Designing a minibinder against a Polaribacter toxin

A phenylalanine on one of the target's helices sits at the heart of this site, with a tyrosine and a histidine nearby. The target is a toxin from Polaribacter, or possibly one domain of it, and the binder is a helical protein of 79 residues. Every structure and every change in binding described here comes from a computer model's assessment of predicted interfaces, not from measurement.

Target sequence: MADYKLSIKAEFDLTVMYEFGISKFGLSQAQNYFISMHETFKVLSKNNDLGRDASEYINELKRFTYKSHTIFYLIRTEGILIIRVLSQRMDYEFNLTLD

Starting binder: EREVTSLLYILIRLEMQTSLARFVKAGGSFEELEKELRKRLEKAIKGEDEEEKEELREYFEKELAALRKRWEELKAEAQ

Predicted starting complex, target first:
Amino acid sequence: MADYKLSIKAEFDLTVMYEFGISKFGLSQAQNYFISMHETFKVLSKNNDLGRDASEYINELKRFTYKSHTIFYLIRTEGILIIRVLSQRMDYEFNLTLD
Amino acid sequence: EREVTSLLYILIRLEMQTSLARFVKAGGSFEELEKELRKRLEKAIKGEDEEEKEELREYFEKELAALRKRWEELKAEAQ
């Protein structure tokens, strides 16, 4: 069954996303955005080629933009690994190449 | 190493962490917090199949028990 997994850094990114969503839009909207992100990850896990090439940052990396965030992921045998979930305002090279 | 199979588990944990801080600051009761968290849980899992809902509810109950223990510790420290 196709599924998705989250890296530790992606989990942190989602935490930041949730906290920002609460402060900016409130609890209900922050929850809704999380649920919709979950559904987006499921769609990507079943349709791996929806993302665009992002290999300029990390070999074999893919990117997919959902609203104000870009999802960076790697394709795996049975789904995808979400590497990062970064705001479109962020410097992708800096954030993706951090040790 | 740790891989999460659904971000709904993260959401459950985050809502508990953020709601605990808010309720402690405002002087709310744990029972009011629990009621709100259960309402939000059911909304979040509404679209999952029954097997996944059961797994998420089981996780929620485990995390809620830990949250109550943390609440009791914070209340004890305030004395």
């Amino acid at each position: 069954m196709a599924d998705y997994k989250l890296s530790i850094k992606a989990e942190f990114d989602l935490t930041v996303m949730y906290e920002f969503g609460i402060s900016k839009f409130g609890l209900s909207q922050a929850q809704n955005y999380f649920i919709s992100m979950h559904e987006t990850f499921k769609v990507l896990s079943k349709n791996n080629d929806l993302g665009r090439d992002a290999s300029e940052y990390i070999n074999e990396l893919k990117r997919f933009t959902y609203k104000s965030h870009t999802i960076f992921y790697l394709i795996r045998t049975e789904g995808i690994l979400i590497i990062r979930v970064l705001s479109q305002r962020m410097d992708y090279e800096f954030n993706l190449t951090l040790d | 190493e740790r891989e999460v199979t659904s971000l709904l588990y993260i959401l459950i944990r985050l809502e508990m962490q953020t709601s605990l801080a808010r309720f402690v600051k405002a002087g709310g009761s744990f029972e009011e917090l629990e009621k709100e968290l259960r309402k939000r849980l059911e909304k979040a899992i509404k679209g999952e199949d029954e097997e996944e809902k059961e797994e998420l509810r089981e996780y929620f109950e485990k995390e809620l028990a830990a949250l109550r223990k943390r609440w009791e510790e914070l209340k004890a420290e305030a004395q």

At the start, the binder's first helix lays L7, I10, L11 and L14 against that phenylalanine, target F34. Its second helix meets target Q31 and I35, and the following loop reaches target H38. Each step makes its replacements in the running best and is compared with it.

1. Q: What does I10L/T18H do in the first helix? A: The design ranks better. Binder L10 keeps the isoleucine's contacts with target E11 and F34 and adds target L14. Binder H18 rests on target I22, as the threonine did, and also reaches L27. Broader coverage of nonpolar surface may explain the gain, though neither replacement can be credited alone. Both are carried forward.

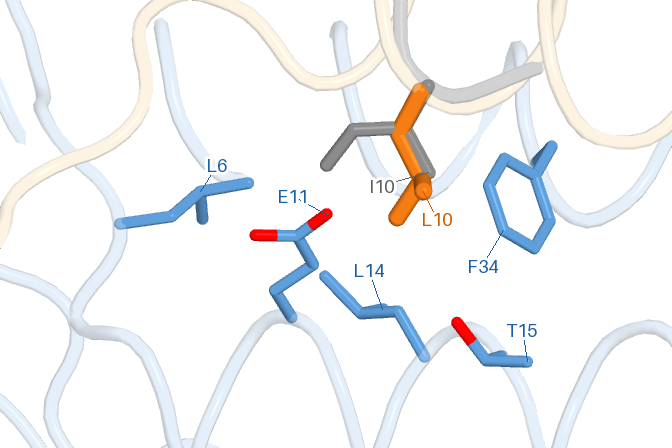
I10L near target E11, L14 and F34, with the old side chain gray, the new one orange and target residues blue. Here and below, any dashes link polar atoms that lie close in one sampled model; only those that persist from model to model count as bonds in the text.

2. Q: How does E55R/R70K fare in the third helix? A: Predicted affinity is about the same. Neither position makes steady contact with the target before or after, which probably explains why even a charge reversal goes unnoticed. The running best stays.

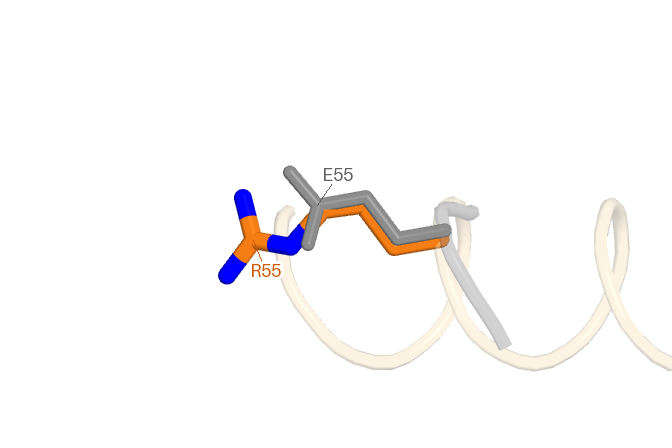
E55R, with no target residue close enough to be drawn.

3. Q: What follows from V4N/F30W/L56K? A: This version is expected to be a stronger binder. In the opening loop, N4 gives up the valine's packing and backbone hydrogen bond with target L6, while binder positions 30 and 56, in the second and third helices, have no steady target contact either way. Binder E15 gains packing on target Q31, and binder R13 loses a salt bridge to target E11. These contacts do not explain the gain. All three replacements are kept.

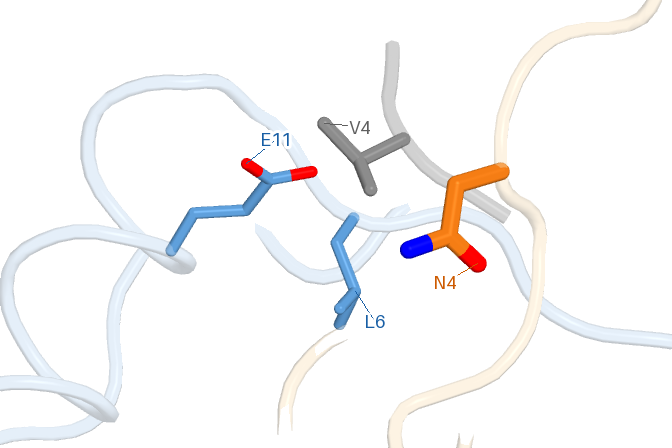
V4N near target L6 and E11.

4. Q: What is the effect of L14Q/E36R? A: The design ranks far worse. Binder L14 lies against target T15, Y18 and F34, but glutamine holds only Y18. In the second helix, R36 loses a marginal contact with target L27. A polar amide on a largely nonpolar patch is the likelier cause, and a new hydrogen bond from binder E15 to target Y18 does not compensate. The pair is dropped.

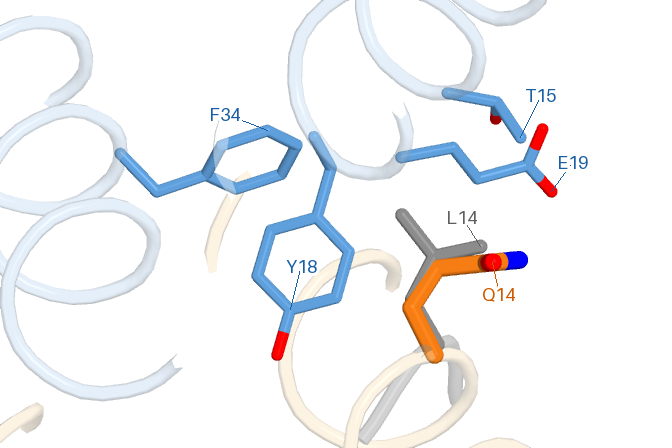
L14Q beside target T15, Y18 and F34.

5. Q: What happens with L7W/L11K/R40E? A: Predicted affinity is much lower, and the binder shifts on the target. Binder L7 nestles among target L14, F34, M37, H38 and F41, with a backbone hydrogen bond to Y4; tryptophan keeps only F34 and H38. Binder K11 loses the leucine's packing on target Y18 and F34, and binder E40 lets go of Q31. Excess bulk at 7 and a charge at 11 plausibly disrupt the hydrophobic center. None is kept.

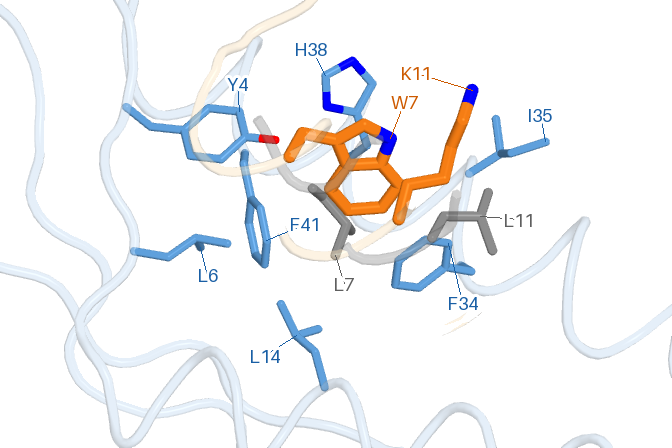
L7W and L11K among target Y4, L14, F34, H38 and F41.

6. Q: How does the interface respond to L11F/K43F? A: The pair is predicted to destabilize the complex. Binder F11 still touches target F34 but trades Y18 for Q31 and I35. In the second helix, F43 cannot make the lysine's hydrogen bond to target N32 and only grazes it. Binder R40 also swaps its backbone hydrogen bond to target Q31 for another hydrogen bond to that residue. Either the altered packing or the lost polar contacts could be responsible. The running best stands.

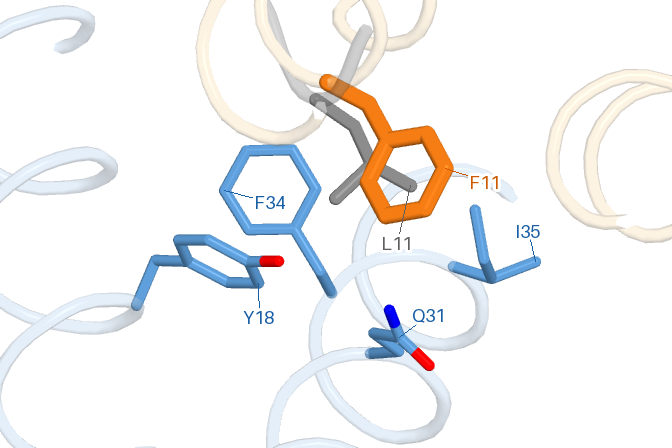
L11F with target Y18, Q31, F34 and I35.

7. Q: What comes of L7E/L8F, at the start of the first helix? A: The variant ranks far lower, and the model cannot place it reliably, so its contacts are unknown. Glutamate would put a charge into the nonpolar pocket that binder L7 fills, which is usually costly. Phenylalanine would also add bulk where binder L8 rests on target H38. Both leucines stay.

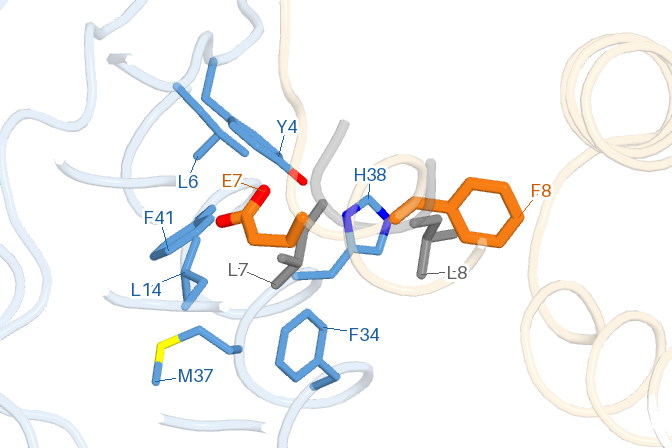
L7E and L8F laid onto the earlier design's pose, near target F34, M37, H38 and F41.

8. Q: Where does L10I/R40D leave the design? A: It ranks about level with the running best. Restoring isoleucine at binder position 10 loses target L14 but keeps E11 and F34. Binder D40 no longer packs on target Q31, yet the backbone hydrogen bond survives, and binder K43 picks up packing and a hydrogen bond there. Both positions seem to have some latitude, unless the effects cancel. Neither replacement is adopted.

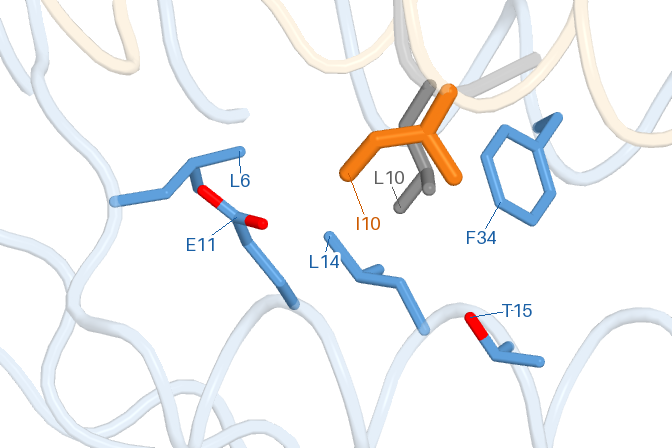
L10I near target E11, L14 and F34.

9. Q: What does the model make of L14M/K43M? A: It predicts a weaker binder. Binder M14 touches the same target residues as leucine: T15, Y18 and F34. Binder M43 loses the hydrogen bond to target N32 and merely brushes Q31 and I35, while binder A44 and E48 lose their packing on target I35 and H38. As in step 6, losing the lysine accompanies a setback, although methionine's flexibility at 14 could also contribute. The pair is set aside.

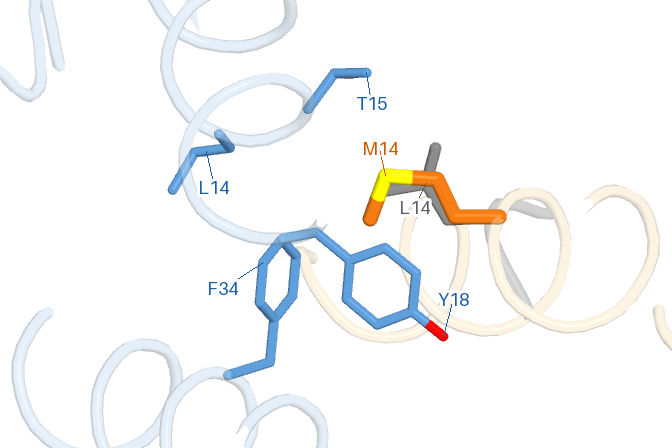
L14M against target L14, T15, Y18 and F34.

10. Q: How does L7F/A44R compare? A: Predicted affinity is far lower, and no dependable pose emerges. Phenylalanine is nonpolar but larger and stiffer than leucine, so it may not fit binder L7's pocket. Arginine puts a long, charged side chain where binder A44, in the second helix, sits against target I35. Crowding at either place is plausible. Neither is retained.

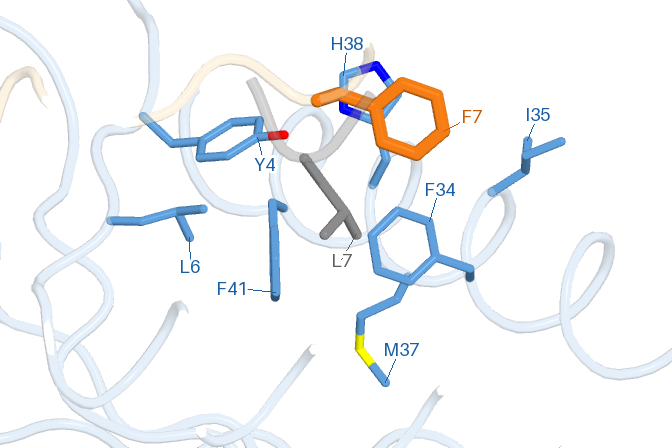
L7F near target F34, M37, H38 and F41.

11. Q: What results from L8D/R13K/E15G in the first helix? A: The design ranks much worse, with a placement too uncertain to read contacts from. Before the change, binder L8 lies on target H38, binder R13 skims target E11, and binder E15 packs on target Y18 and Q31, hydrogen-bonding to the latter. Glycine removes that side chain and tends to loosen helices, while aspartate offers little nonpolar surface; either could matter. The running best is unchanged.

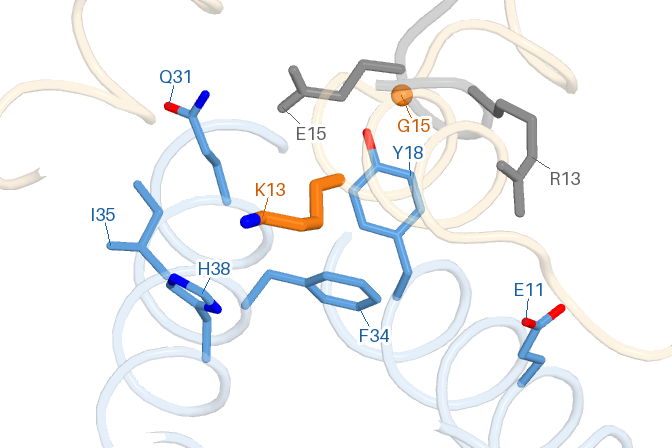
E15G and R13K laid onto the earlier design's pose, near target E11, Y18 and Q31.

12. Q: What does T5R/S19Q do at the edges of the site? A: It is predicted to stabilize the complex. In the opening loop, binder T5 only grazes target D3 and Y4, whereas R5 packs along target K5 despite their shared positive charge. Binder Q19 lightly touches target L27, where serine had no steady contact. Binder N4 regains the backbone hydrogen bond with target L6, and binder E15 adds a hydrogen bond to target Y18. A better-seated loop may account for the gain. Both replacements are carried forward.

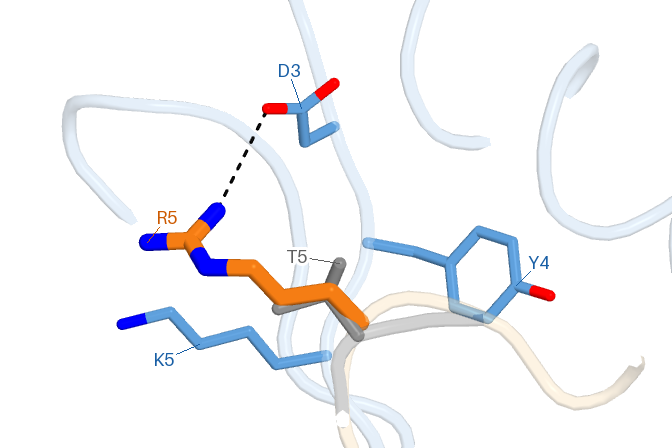
T5R beside target D3, Y4 and K5.

13. Q: And L8R/R13Q? A: A much weaker binder is expected. Binder R8 still packs on target H38 and adds a salt bridge to E39, while binder Q13 loses a faint contact with target E11. The opening loop, however, loses its backbone hydrogen bond with target L6 and its packing on K5. An added salt bridge need not improve a design, and here the loop's contacts may be worth more. The pair is discarded.

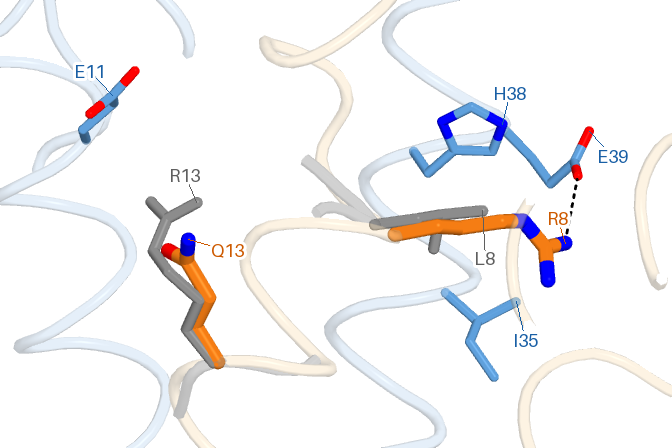
L8R and R13Q with target E11, H38 and E39.

14. Q: What is the result of R40L/E48R? A: The variant ranks far lower. Binder R40 packs on target L27 and Q31 and makes hydrogen bonds with both; leucine keeps only the packing on Q31. In the loop after the second helix, binder E48 packs on and hydrogen-bonds to target H38 and forms a salt bridge with K42, though it lies near the like-charged E39. Arginine pairs with E39 but forfeits the rest, apparently a poor trade. Binder R5 also leaves target K5. Neither replacement is kept.

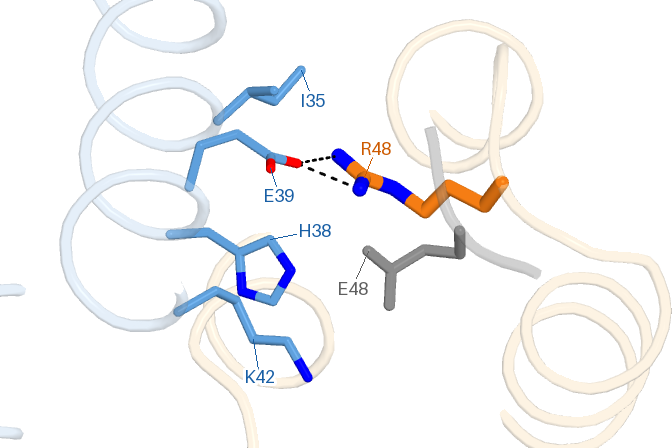
E48R among target H38, E39 and K42.

15. Q: How does L8Y/L11F/R40N turn out? A: The set is predicted to destabilize the complex greatly. Binder Y8 stays on target H38, F11 again trades target Y18 for Q31 while keeping F34, and N40 retains only a light touch on Q31. Binder R5 and E15 lose their packing on target K5 and Y18. The rings may sit less well than the leucines, but the lost hydrogen bonds at 40 could also contribute. The running best holds.

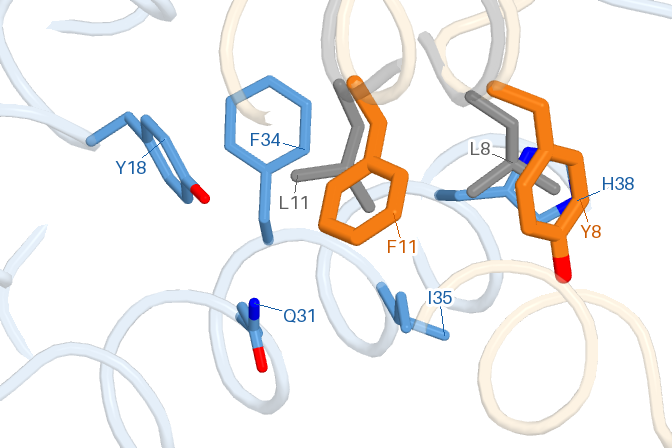
L11F and L8Y near target Y18, Q31, F34 and H38.

16. Q: What does H18I/A44W/E48L bring? A: Predicted affinity is much lower. Binder I18 keeps target L27 but loses I22, and W44 reaches only I35, as alanine did. Binder L48 hardly meets target H38 and cannot form glutamate's hydrogen bond or salt bridge. Binder R40 also loses its hydrogen bonds with target L27 and Q31. The added nonpolar bulk seems to displace polar contacts while covering little new surface. All three are dropped.

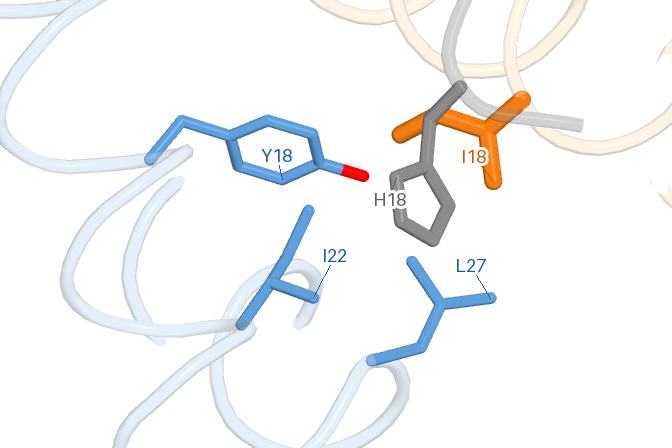
H18I beside target Y18, I22 and L27.

The overall best is the design from step 12, carrying V4N/T5R/I10L/T18H/S19Q/F30W/L56K. It ranks far better than the start, and its interface is predicted with confidence.

Final binder: ERENRSLLYLLIRLEMQHQLARFVKAGGSWEELEKELRKRLEKAIKGEDEEEKEEKREYFEKELAALRKRWEELKAEAQ

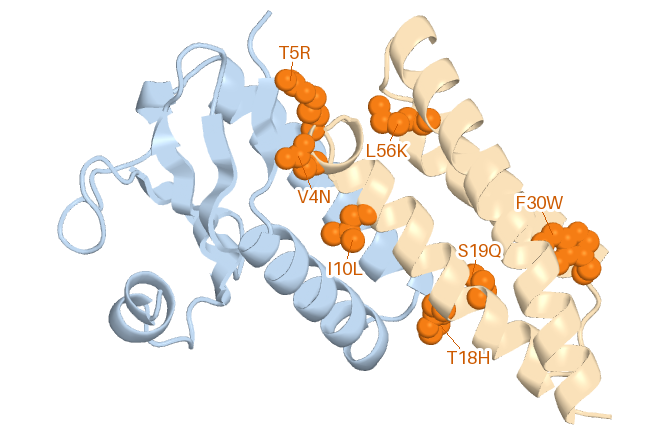
The final complex, with the target pale blue, the binder pale orange and side chains that differ from the start as orange spheres.

What does this target want from a binder? Replacements always come in groups here, so the preferences at single positions are inferences. The predictions favor a leucine-rich helix face over target F34: binder L7 in the pocket with M37 and F41, L11 and L14 against Y18, and L8 on H38. Binder position 10 appears to accept leucine or isoleucine.

Around that center, the predictions favor side chains able to hydrogen-bond: binder E15 at target Y18 and Q31, K43 at N32, and E48 at H38 and K42. Binder H18 covers target I22 and L27, a small A44 sits on I35, and the opening loop, with N4 and R5, lies along target K5 and L6. Binder position 40 holds arginine, but aspartate is tolerated in a variant that keeps the backbone hydrogen bond to target Q31.

The predictions disfavor charges or aromatic rings at binder positions 7, 8 and 11, glutamine or methionine at 14, glycine at 15, bulk at 44, and nonpolar side chains at 43 and 48.